Researcher: The target is a DUF4440 domain-containing protein from Lewinellaceae.

Target sequence: MLKKILLPAILLAATCACKNTTQPTSGPDPQPTTTPAQDQAAAQQLIQDIFDNVWSGTDTSYVSRYQTEDFVLLEHGEIWTNDTIRNYQLRKLANARPDQDRRLNSFDFFRAEQNGDEIWMAYHNRGHWVNTEGDTTFSMGWLESAVAKRYEEGWKLRMMHSTRLPR

Starting nanobody, numbered sequentially along the chain: QVQLQESGGGLVQAGGSLRLSCTYSGQTSSIGAVGWFRQAPGKERETVATIDWFDGETQYADAVKGRFTISRDNAKDTVYLEMNSLKPEDTAVYYCASMGGPVALGGWTNWGQGTQVTVSS

A model of the two together, with the target as the first chain:
């Protein structure tokens, strides 16, 4: 009689195996080849690379390199997609001048939390515009959050929220 | 998109004053900053003064500090450049430009057509 009452406990034991299964990957049964610290550094470098090559650049090929197909930027009631960003890059290229100021961004990450192949980040972002003589002519600040995801081809940004800050 | 139109340029004697106006319209909620720029013949365009849309912070080129003042009048949708103690070296085409506030719009992407300022000795 006690053993028949323990049959519900067998059902509870059967459920525990599903919670800790690792997701299968394509290819051999891999162990992680990177540490969490290396993954977070790569995701932070991804943010720098996106600002340098996508938002401050004009080469549209970087959009798909660094951003997922469904990427969105949310800022001040606007939605930016990869298509919107590529159109912006092409408009910049059409109006480019050799003497135009260049934007340089720097970041101060104060949150980074990894859950498997996703990293959530929050950071300050400061932009400086420099002229051809190296002088800063303008600056802006933002408070931002972003989610990066690891794919077979590398880390890509899935989304970013951004808002303006005082200097 | 933001549209910009300059006015108030002209001929003035050295030591004189002018006020330039930059009227803005269109998608003005996206403005992050407005700036005044100038280009003299045979020279590269340079930043003169900027005003941040968020906190009202201003910046000036060293050559114009103490002589020029940038200001904003929201009621008239206008940014001004007050130019005092003008010198022949201030002779240039003056442009206003706007910068987006969104992180994706990182650059002076909207420009006026320019207004000529000529300072005679």
């Amino acid at each position: 009689m006690l053993k028949k009452i323990l049959l519900p406990a067998i059902l509870l034991a059967a459920t525990c195996a599903c919670k800790n299964t690792t997701q299968p990957t394509s290819g051999p049964d891999p162990q992680p080849t990177t540490t969490p610290a290396q993954d977070q550094a790569a995701a932070q470098q991804l943010i720098q690379d996106i600002f340098d090559n996508v938002w401050s650049g004009t080469d549209t090929s970087y959009v798909s390199r660094y951003q997922t197909e469904d990427f969105v930027l949310l800022e001040h009631g606007e939605i930016w997609t990869n298509d919107t960003i590529r159109n912006y890059q092409l408009r910049k290229l059409a109006n480019a001048r050799p003497d135009q100021d260049r934007r340089l961004n720097s970041f101060d990450f104060f949150r980074a939390e990894q859950n498997g192949d996703e990293i959530w980040m929050a950071y300050h972002n400061r932009g400086h515009w420099v002229n051809t003589e190296g002088d800063t002519t303008f600056s802006m600040g933002w408070l931002e959050s972003a989610v990066a995801k690891r794919y077979e081809e590398g880390w890509k940004l899935r989304m970013m929220h951004s808002t303006r800050l005082p200097r | 998109q933001v549209q910009l139109q300059e006015s108030g340029g002209g001929l003035v004697q050295a030591g004189g004053s002018l006020r330039l106006s930059c009227t803005y319209s269109g998608q003005t909620s996206s403005i992050g900053a407005v700036g005044w720029f100038r280009q003299a013949p045979g020279k590269e365009r340079e930043t003169v003064a900027t005003i941040d849309w968020f906190d009202g912070e201003t910046q000036y080129a060293d050559a114009v500090k103490g002589r020029f003042t940038i200001s904003r009048d929201n009621a008239k949708d206008t940014v001004y450049l007050e130019m005092n103690s003008l010198k022949p070296e201030d002779t240039a085409v003056y442009y206003c430009a706007s910068m987006g506030g969104p992180v994706a719009l990182g650059g002076w992407t909207n420009w006026g057509q320019g207004t000529q300022v000529t300072v005679s000795s």

Modeller: All structures and changes in binding described here are computed, and none is measured.

Researcher: What do S30Y in CDR1, D55N in CDR2 and G101A in CDR3 do to the nanobody?

Modeller: Predicted binding is essentially unchanged. Y30 rests against target W80, where serine only grazed target E78. N55 turns a faint contact into a hydrogen bond with the backbone of target P166, while A101 remains peripheral. The added contacts bring no net benefit, and the starting sequence stays the reference.

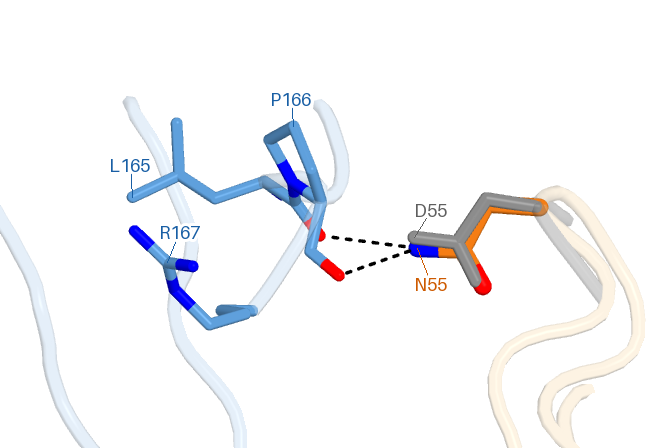
D55N near target L165, P166 and R167, with the old binder laid onto the new pose; old side chains are gray, new ones orange and target residues blue. Only one of the repeated predictions is pictured each time, with dashes for its possible hydrogen bonds; some don't hold up in repeat predictions, and the text doesn't count them.

Researcher: And T50D with D52G, both in CDR2?

Modeller: This is a poorer predicted binder, with no reliable pose. Both original residues lie against target F138, and D52 forms a salt bridge with target R164. Removing that bridge while putting a charge beside an aromatic ring could explain the drop.

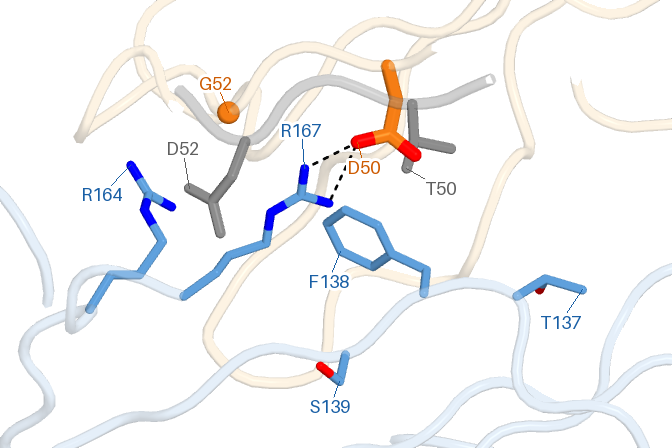
T50D and D52G with target T137, F138, S139, R164 and R167.

Researcher: What about V103Y, G106N and G107L in CDR3?

Modeller: They are predicted to diminish binding greatly, and the placement becomes uncertain. In the reference, V103 nestles among target F51, E75, M160 and S162, G106 hydrogen-bonds through its backbone to target Y88, and G107 skims the surface. Enlarging all of them may crowd the loop out of its site.

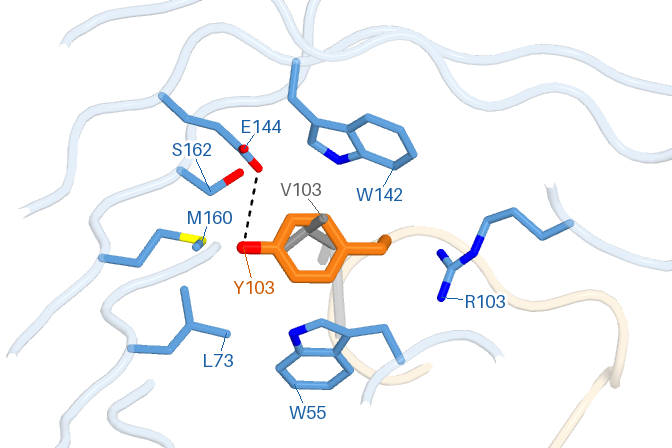
V103Y with target W55, L73, R103, W142, E144, M160 and S162.

Researcher: How do P102S, A104P and G106A fare in the same loop?

Modeller: Predicted binding is greatly improved, and this design becomes the reference. P104 keeps the backbone hydrogen bond to target Y88 and adds packing against target W55, L73 and W80. A106 trades glycine's bond to Y88 for contact with target W129, M140 and W142, and S102 sits closer against target E75. Compact nonpolar side chains seem to suit this aromatic surface, and proline may steady the loop, though the substitutions share the credit.

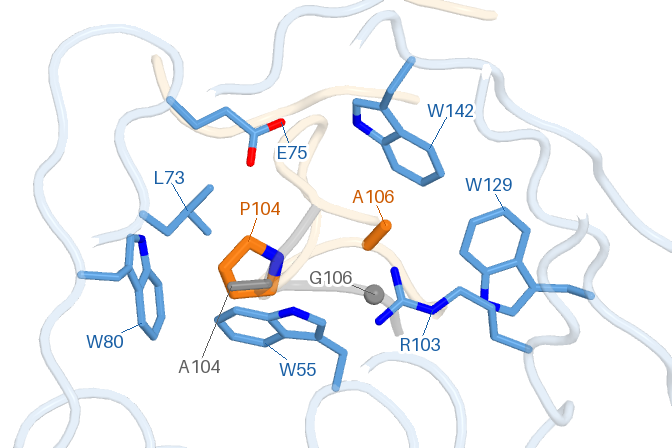
A104P and G106A with target W55, L73, E75, W80, R103, W129 and W142.

Researcher: What follows from adding G101S and G107M, also in CDR3?

Modeller: The pair is predicted to boost binding and is carried into the reference. S101 retains the backbone hydrogen bond to target W142 and now touches target R164. Where glycine only brushed target W129, M107 reaches target S56 and R103. Binder A106 also gains a backbone hydrogen bond to target R103, and framework T47 bonds to target D101. Both side chains plausibly fill space the glycines left empty.

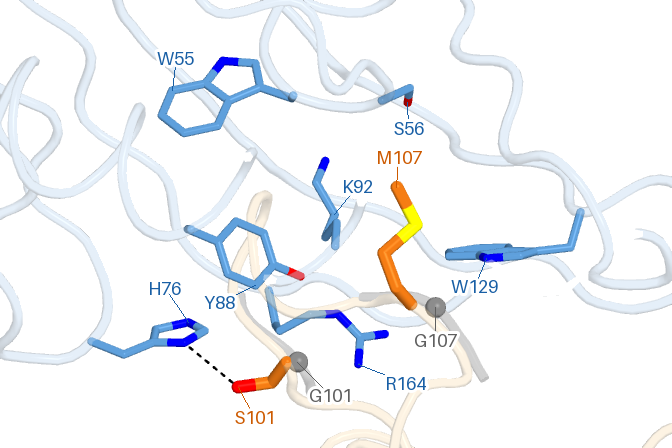
G101S and G107M with target W55, S56, H76, Y88, K92, W129 and R164.

Researcher: Suppose CDR3 takes P104I and A106F?

Modeller: That design ranks far lower. I104 keeps proline's neighbours and adds target I85, but loses the hydrogen bond to target Y88. F106 spreads toward target W55, S56 and K92, giving up target W142 and the backbone bond to target R103. The extra bulk probably unseats the loop despite the broader contact.

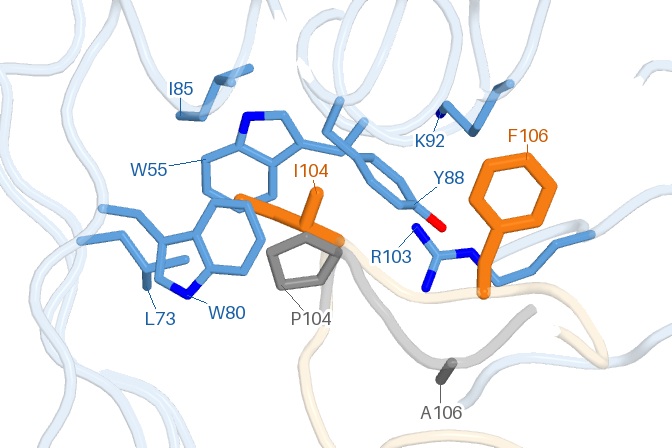
P104I and A106F with target W55, L73, W80, I85, Y88, K92 and R103.

Researcher: And A106I with T109L, further along CDR3?

Modeller: Predicted binding is sharply reduced. I106 leaves alanine's place beside target W129 and W142 for target Y88, R91 and K92, and binder L105 moves against W129 instead. Position 109 makes only glancing contact with either side chain. The rearrangement suggests that a branched residue does not fit where alanine sits.

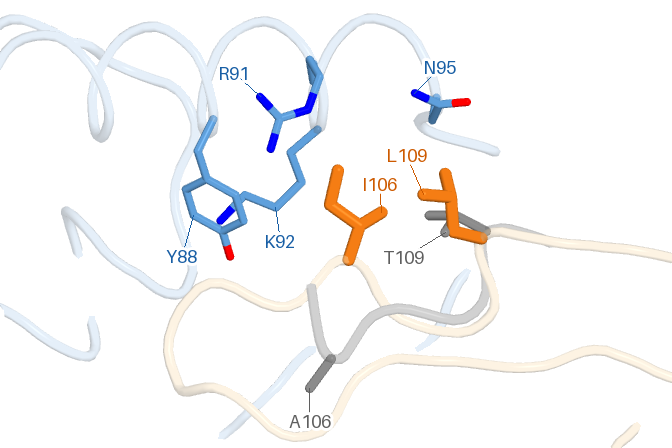
A106I and T109L near target Y88, R91, K92 and N95, with the old binder laid onto the new pose.

Researcher: What happens with D52E in CDR2, plus S101N and V103T in CDR3?

Modeller: The result is a much poorer predicted binder. E52 preserves the salt bridge to target R164 but loses target F138. N101 turns to target H76, dropping the backbone bond to target W142. T103 gains a hydrogen bond to target E144 but loses valine's contact with target W55. Threonine resembles valine in shape, yet burying its hydroxyl among aromatic rings may be costly. Any of these substitutions could contribute.

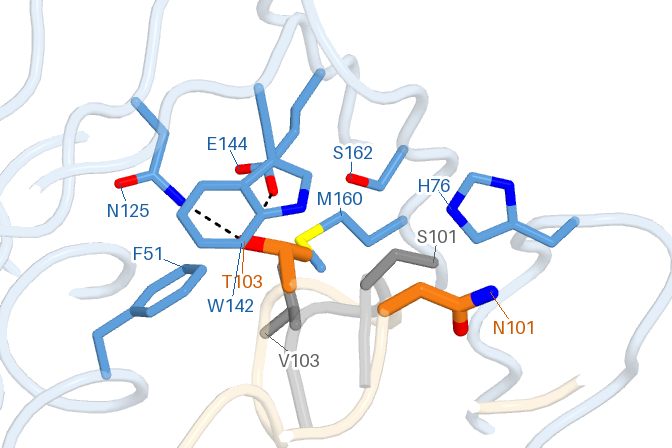
V103T and S101N with target F51, H76, N125, W142, E144, M160 and S162.

Researcher: How about T50S in CDR2 with P104N and A106E in CDR3?

Modeller: This ranks far below the reference and yields no dependable pose. T50 normally meets target F138, while P104 and A106 lie against the target's tryptophans. An amide and a carboxylate would have to shed water to sit there, probably with little in return.

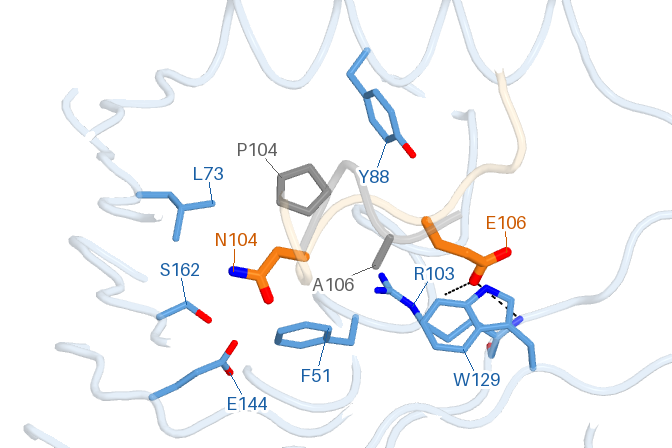
P104N and A106E with target F51, L73, Y88, R103, W129, E144 and S162.

Researcher: What if A106I is paired with F54Y in CDR2?

Modeller: Predicted binding is again greatly reduced. Y54 keeps phenylalanine's contacts with target R164, L165 and P166 and adds a backbone hydrogen bond with target R167. I106 once more leaves target W129 and W142, ending up against target Y88. That recurring displacement makes isoleucine the likelier cause.

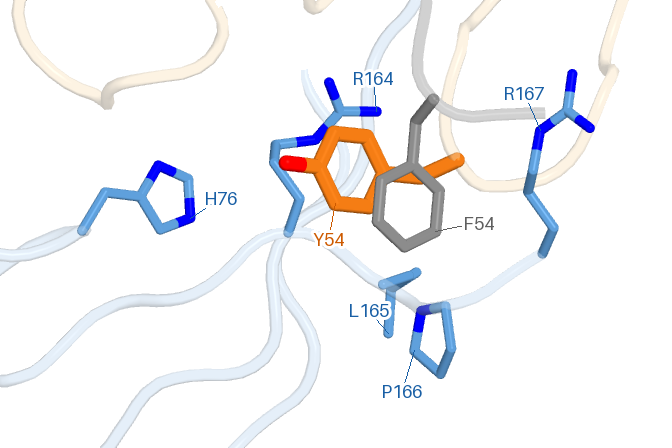
F54Y with target H76, R164, L165, P166 and R167.

Researcher: What do T50A and Q59S do in CDR2?

Modeller: They give a better predicted binder, which becomes the reference. A50 still sits against target F138, without threonine's hydroxyl. Q59 hydrogen-bonded to target R167, whereas S59 bonds to the backbone of target T137. Smaller side chains may let this face settle more comfortably, but the contacts do not show which substitution matters.

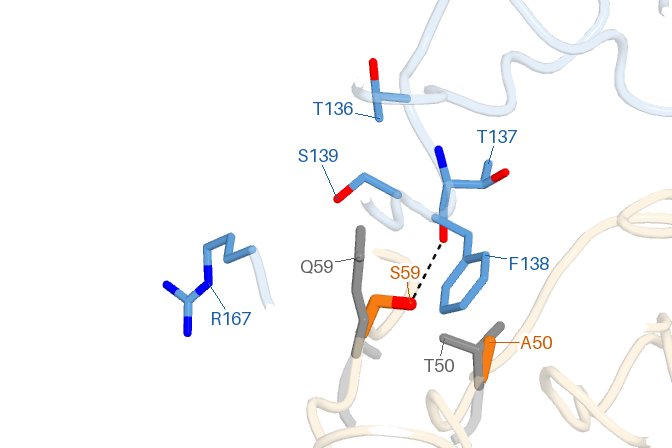
Q59S and T50A with target T136, T137, F138, S139 and R167.

Researcher: And reversing earlier substitutions with S59Q and P104A?

Modeller: That is predicted to diminish binding. Q59 exchanges serine's bond to target T137 for one to the backbone of target S139, and touches target F138. A104 keeps its hydrogen bond to target Y88 but no longer packs against that ring or target L73. Proline's ring appears to fill this site more completely.

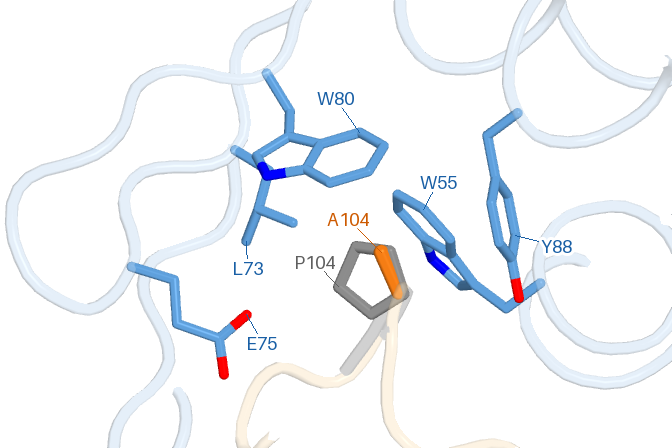
P104A with target W55, L73, E75, W80 and Y88.

Researcher: What about G32H in CDR1 alongside F54W and A106I?

Modeller: The design ranks much lower, and its pose cannot be trusted. In the reference, G32 lies just within reach of target M140 and R164, and F54 covers target R164 through P166. Larger rings might crowd either spot, but I106 has accompanied large losses before and may suffice to explain this one.

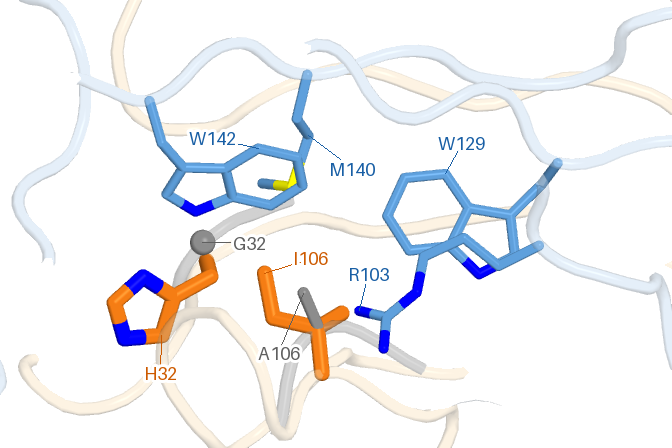
A106I and G32H with target R103, W129, M140 and W142.

Researcher: How does F54L with S59Q compare?

Modeller: Predicted binding is about the same, so the reference stands. L54 covers target R164, L165 and P166 as phenylalanine does, suggesting that an aromatic ring is optional. Q59 loses serine's hydrogen bond but lies along target T137 and F138. Unless leucine masks a cost, glutamine is tolerated, which points to P104A in the earlier double reversal.

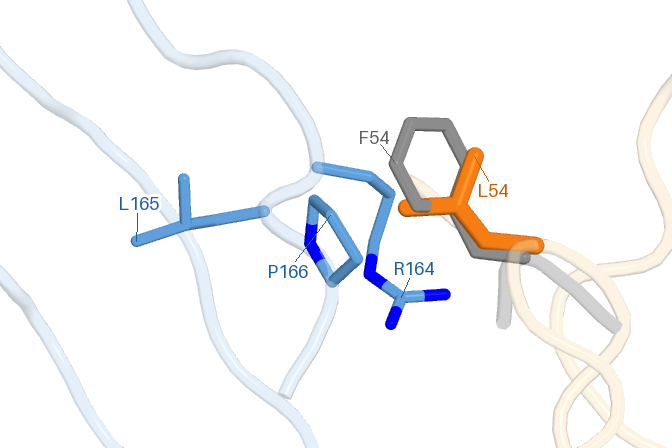
F54L with target R164, L165 and P166.

Researcher: And F54P, S59D and A106F together?

Modeller: They are predicted to diminish binding severely, leaving no credible pose. Proline could distort CDR2 where F54 meets target R164 through P166, and aspartate puts a charge where S59 bonds to target T137. Phenylalanine may again be too large for alanine's place beside target W129 and W142. These effects cannot be separated.

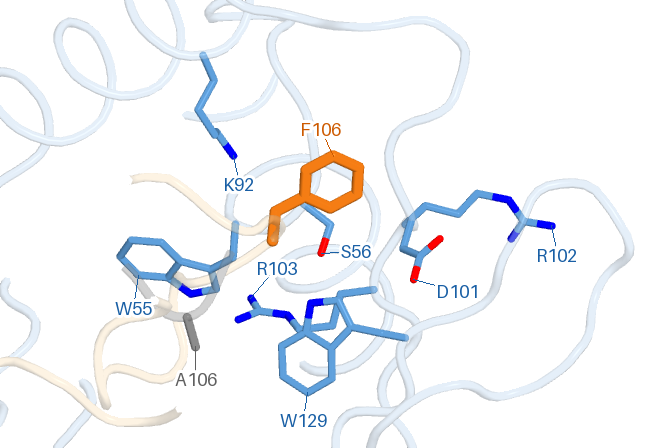
A106F near target W55, S56, K92, D101, R102, R103 and W129, with the variant laid onto the earlier design's pose.

Researcher: What comes of L105V and W108E in CDR3?

Modeller: A far poorer predicted binder, with a shifted pose. V105 keeps leucine's partners, target W80 and Y88. E108 abandons tryptophan's packing on target F138 and its backbone bond to target Q100, bonding to Y88 instead. Binder A33 also loses F138. Replacing a broad aromatic surface with a charge is the more plausible cause.

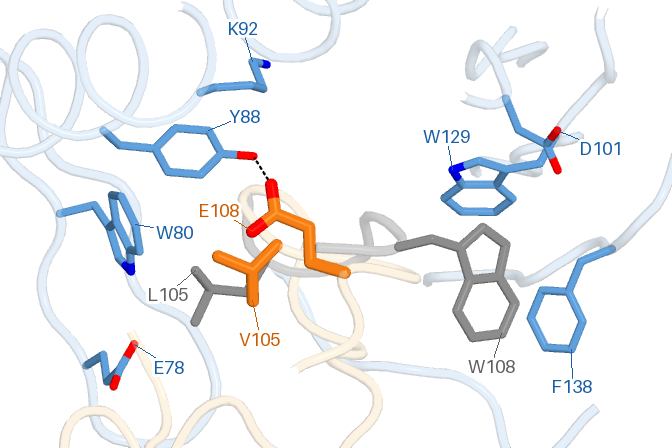
W108E and L105V with target E78, W80, Y88, K92, D101, W129 and F138.

Researcher: What about E57W in CDR2 with M107D and W108F in CDR3?

Modeller: Predicted binding is reduced. W57 keeps glutamate's contact with target R167 and adds target F138. D107 swaps methionine's packing on target R103 for a salt bridge to target K92 and a hydrogen bond to target W129. F108 holds the backbone bond to target Q100 but no longer reaches F138, and binder P104 loses packing on target Y88. The new polar contacts apparently fail to repay the lost packing.

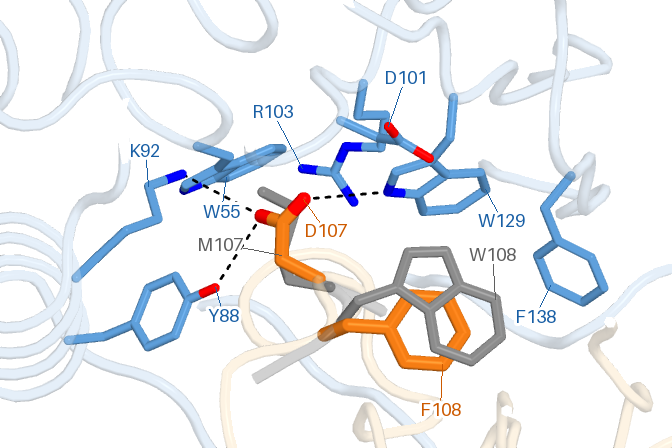
M107D and W108F with target W55, Y88, K92, D101, R103, W129 and F138.

Researcher: And E57W with S102M in CDR3?

Modeller: This ranks level with the reference and is not carried forward. W57 again touches target F138 and R167, while M102 extends serine's contact with target E75 to target E78 and W80. Both positions seem to accept bulk without net gain, which implicates the CDR3 substitutions in the previous design.

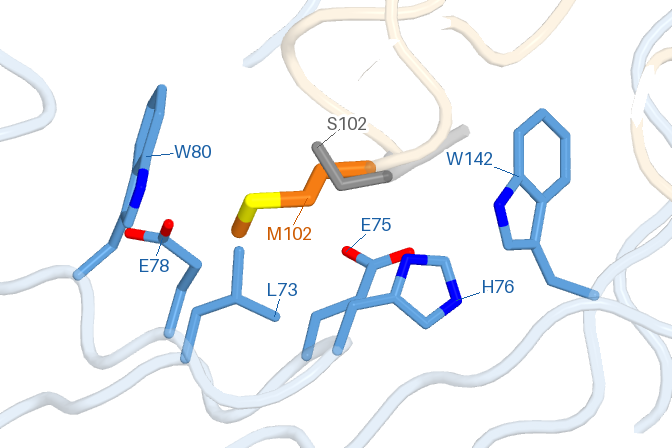
S102M with target L73, E75, H76, E78, W80 and W142.

Researcher: Which design is best overall?

Modeller: The one carrying T50A, Q59S, G101S, P102S, A104P, G106A and G107M. It is a far better predicted binder than the start, and its interface is modelled with confidence.

Its sequence: QVQLQESGGGLVQAGGSLRLSCTYSGQTSSIGAVGWFRQAPGKERETVAAIDWFDGETSYADAVKGRFTISRDNAKDTVYLEMNSLKPEDTAVYYCASMGSSVPLAMWTNWGQGTQVTVSS

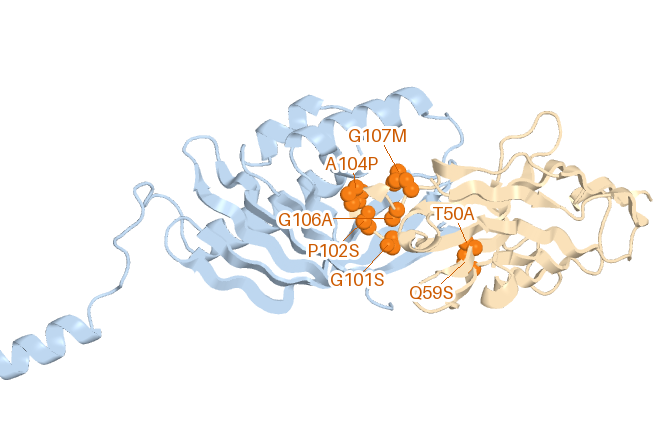
The whole final complex, with the target pale blue, the binder pale orange and side chains that differ from the start as orange spheres.

Researcher: What does this target want from a binder?

Modeller: The predictions favor a compact, largely nonpolar CDR3 fitted against the target's aromatic residues. Binder V103 meets target F51, W55 and W142, P104 and L105 cover target W80 and Y88, and A106 tucks against target W129 and W142. Backbone hydrogen bonds to target E75, Y88, Q100, R103 and W142 hold the loop, with a small serine at binder position 101 and methionine at 107 adding contact.

Around target F138, they favor a large aromatic at binder position 108 and a small residue at 50. Alongside, D52 pairs with target R164, and a hydrophobic residue at 54 covers target R164 through P166. Binder positions 30, 55, 57, 59 and 102 look more forgiving.

The changes to avoid are bulk or charge at 106, polar or oversized residues at 103, loss of proline at 104 and loss of tryptophan at 108. These are inferences from combined substitutions, but they point the same way: extra contacts are not expected to help if they disturb the fit of CDR3.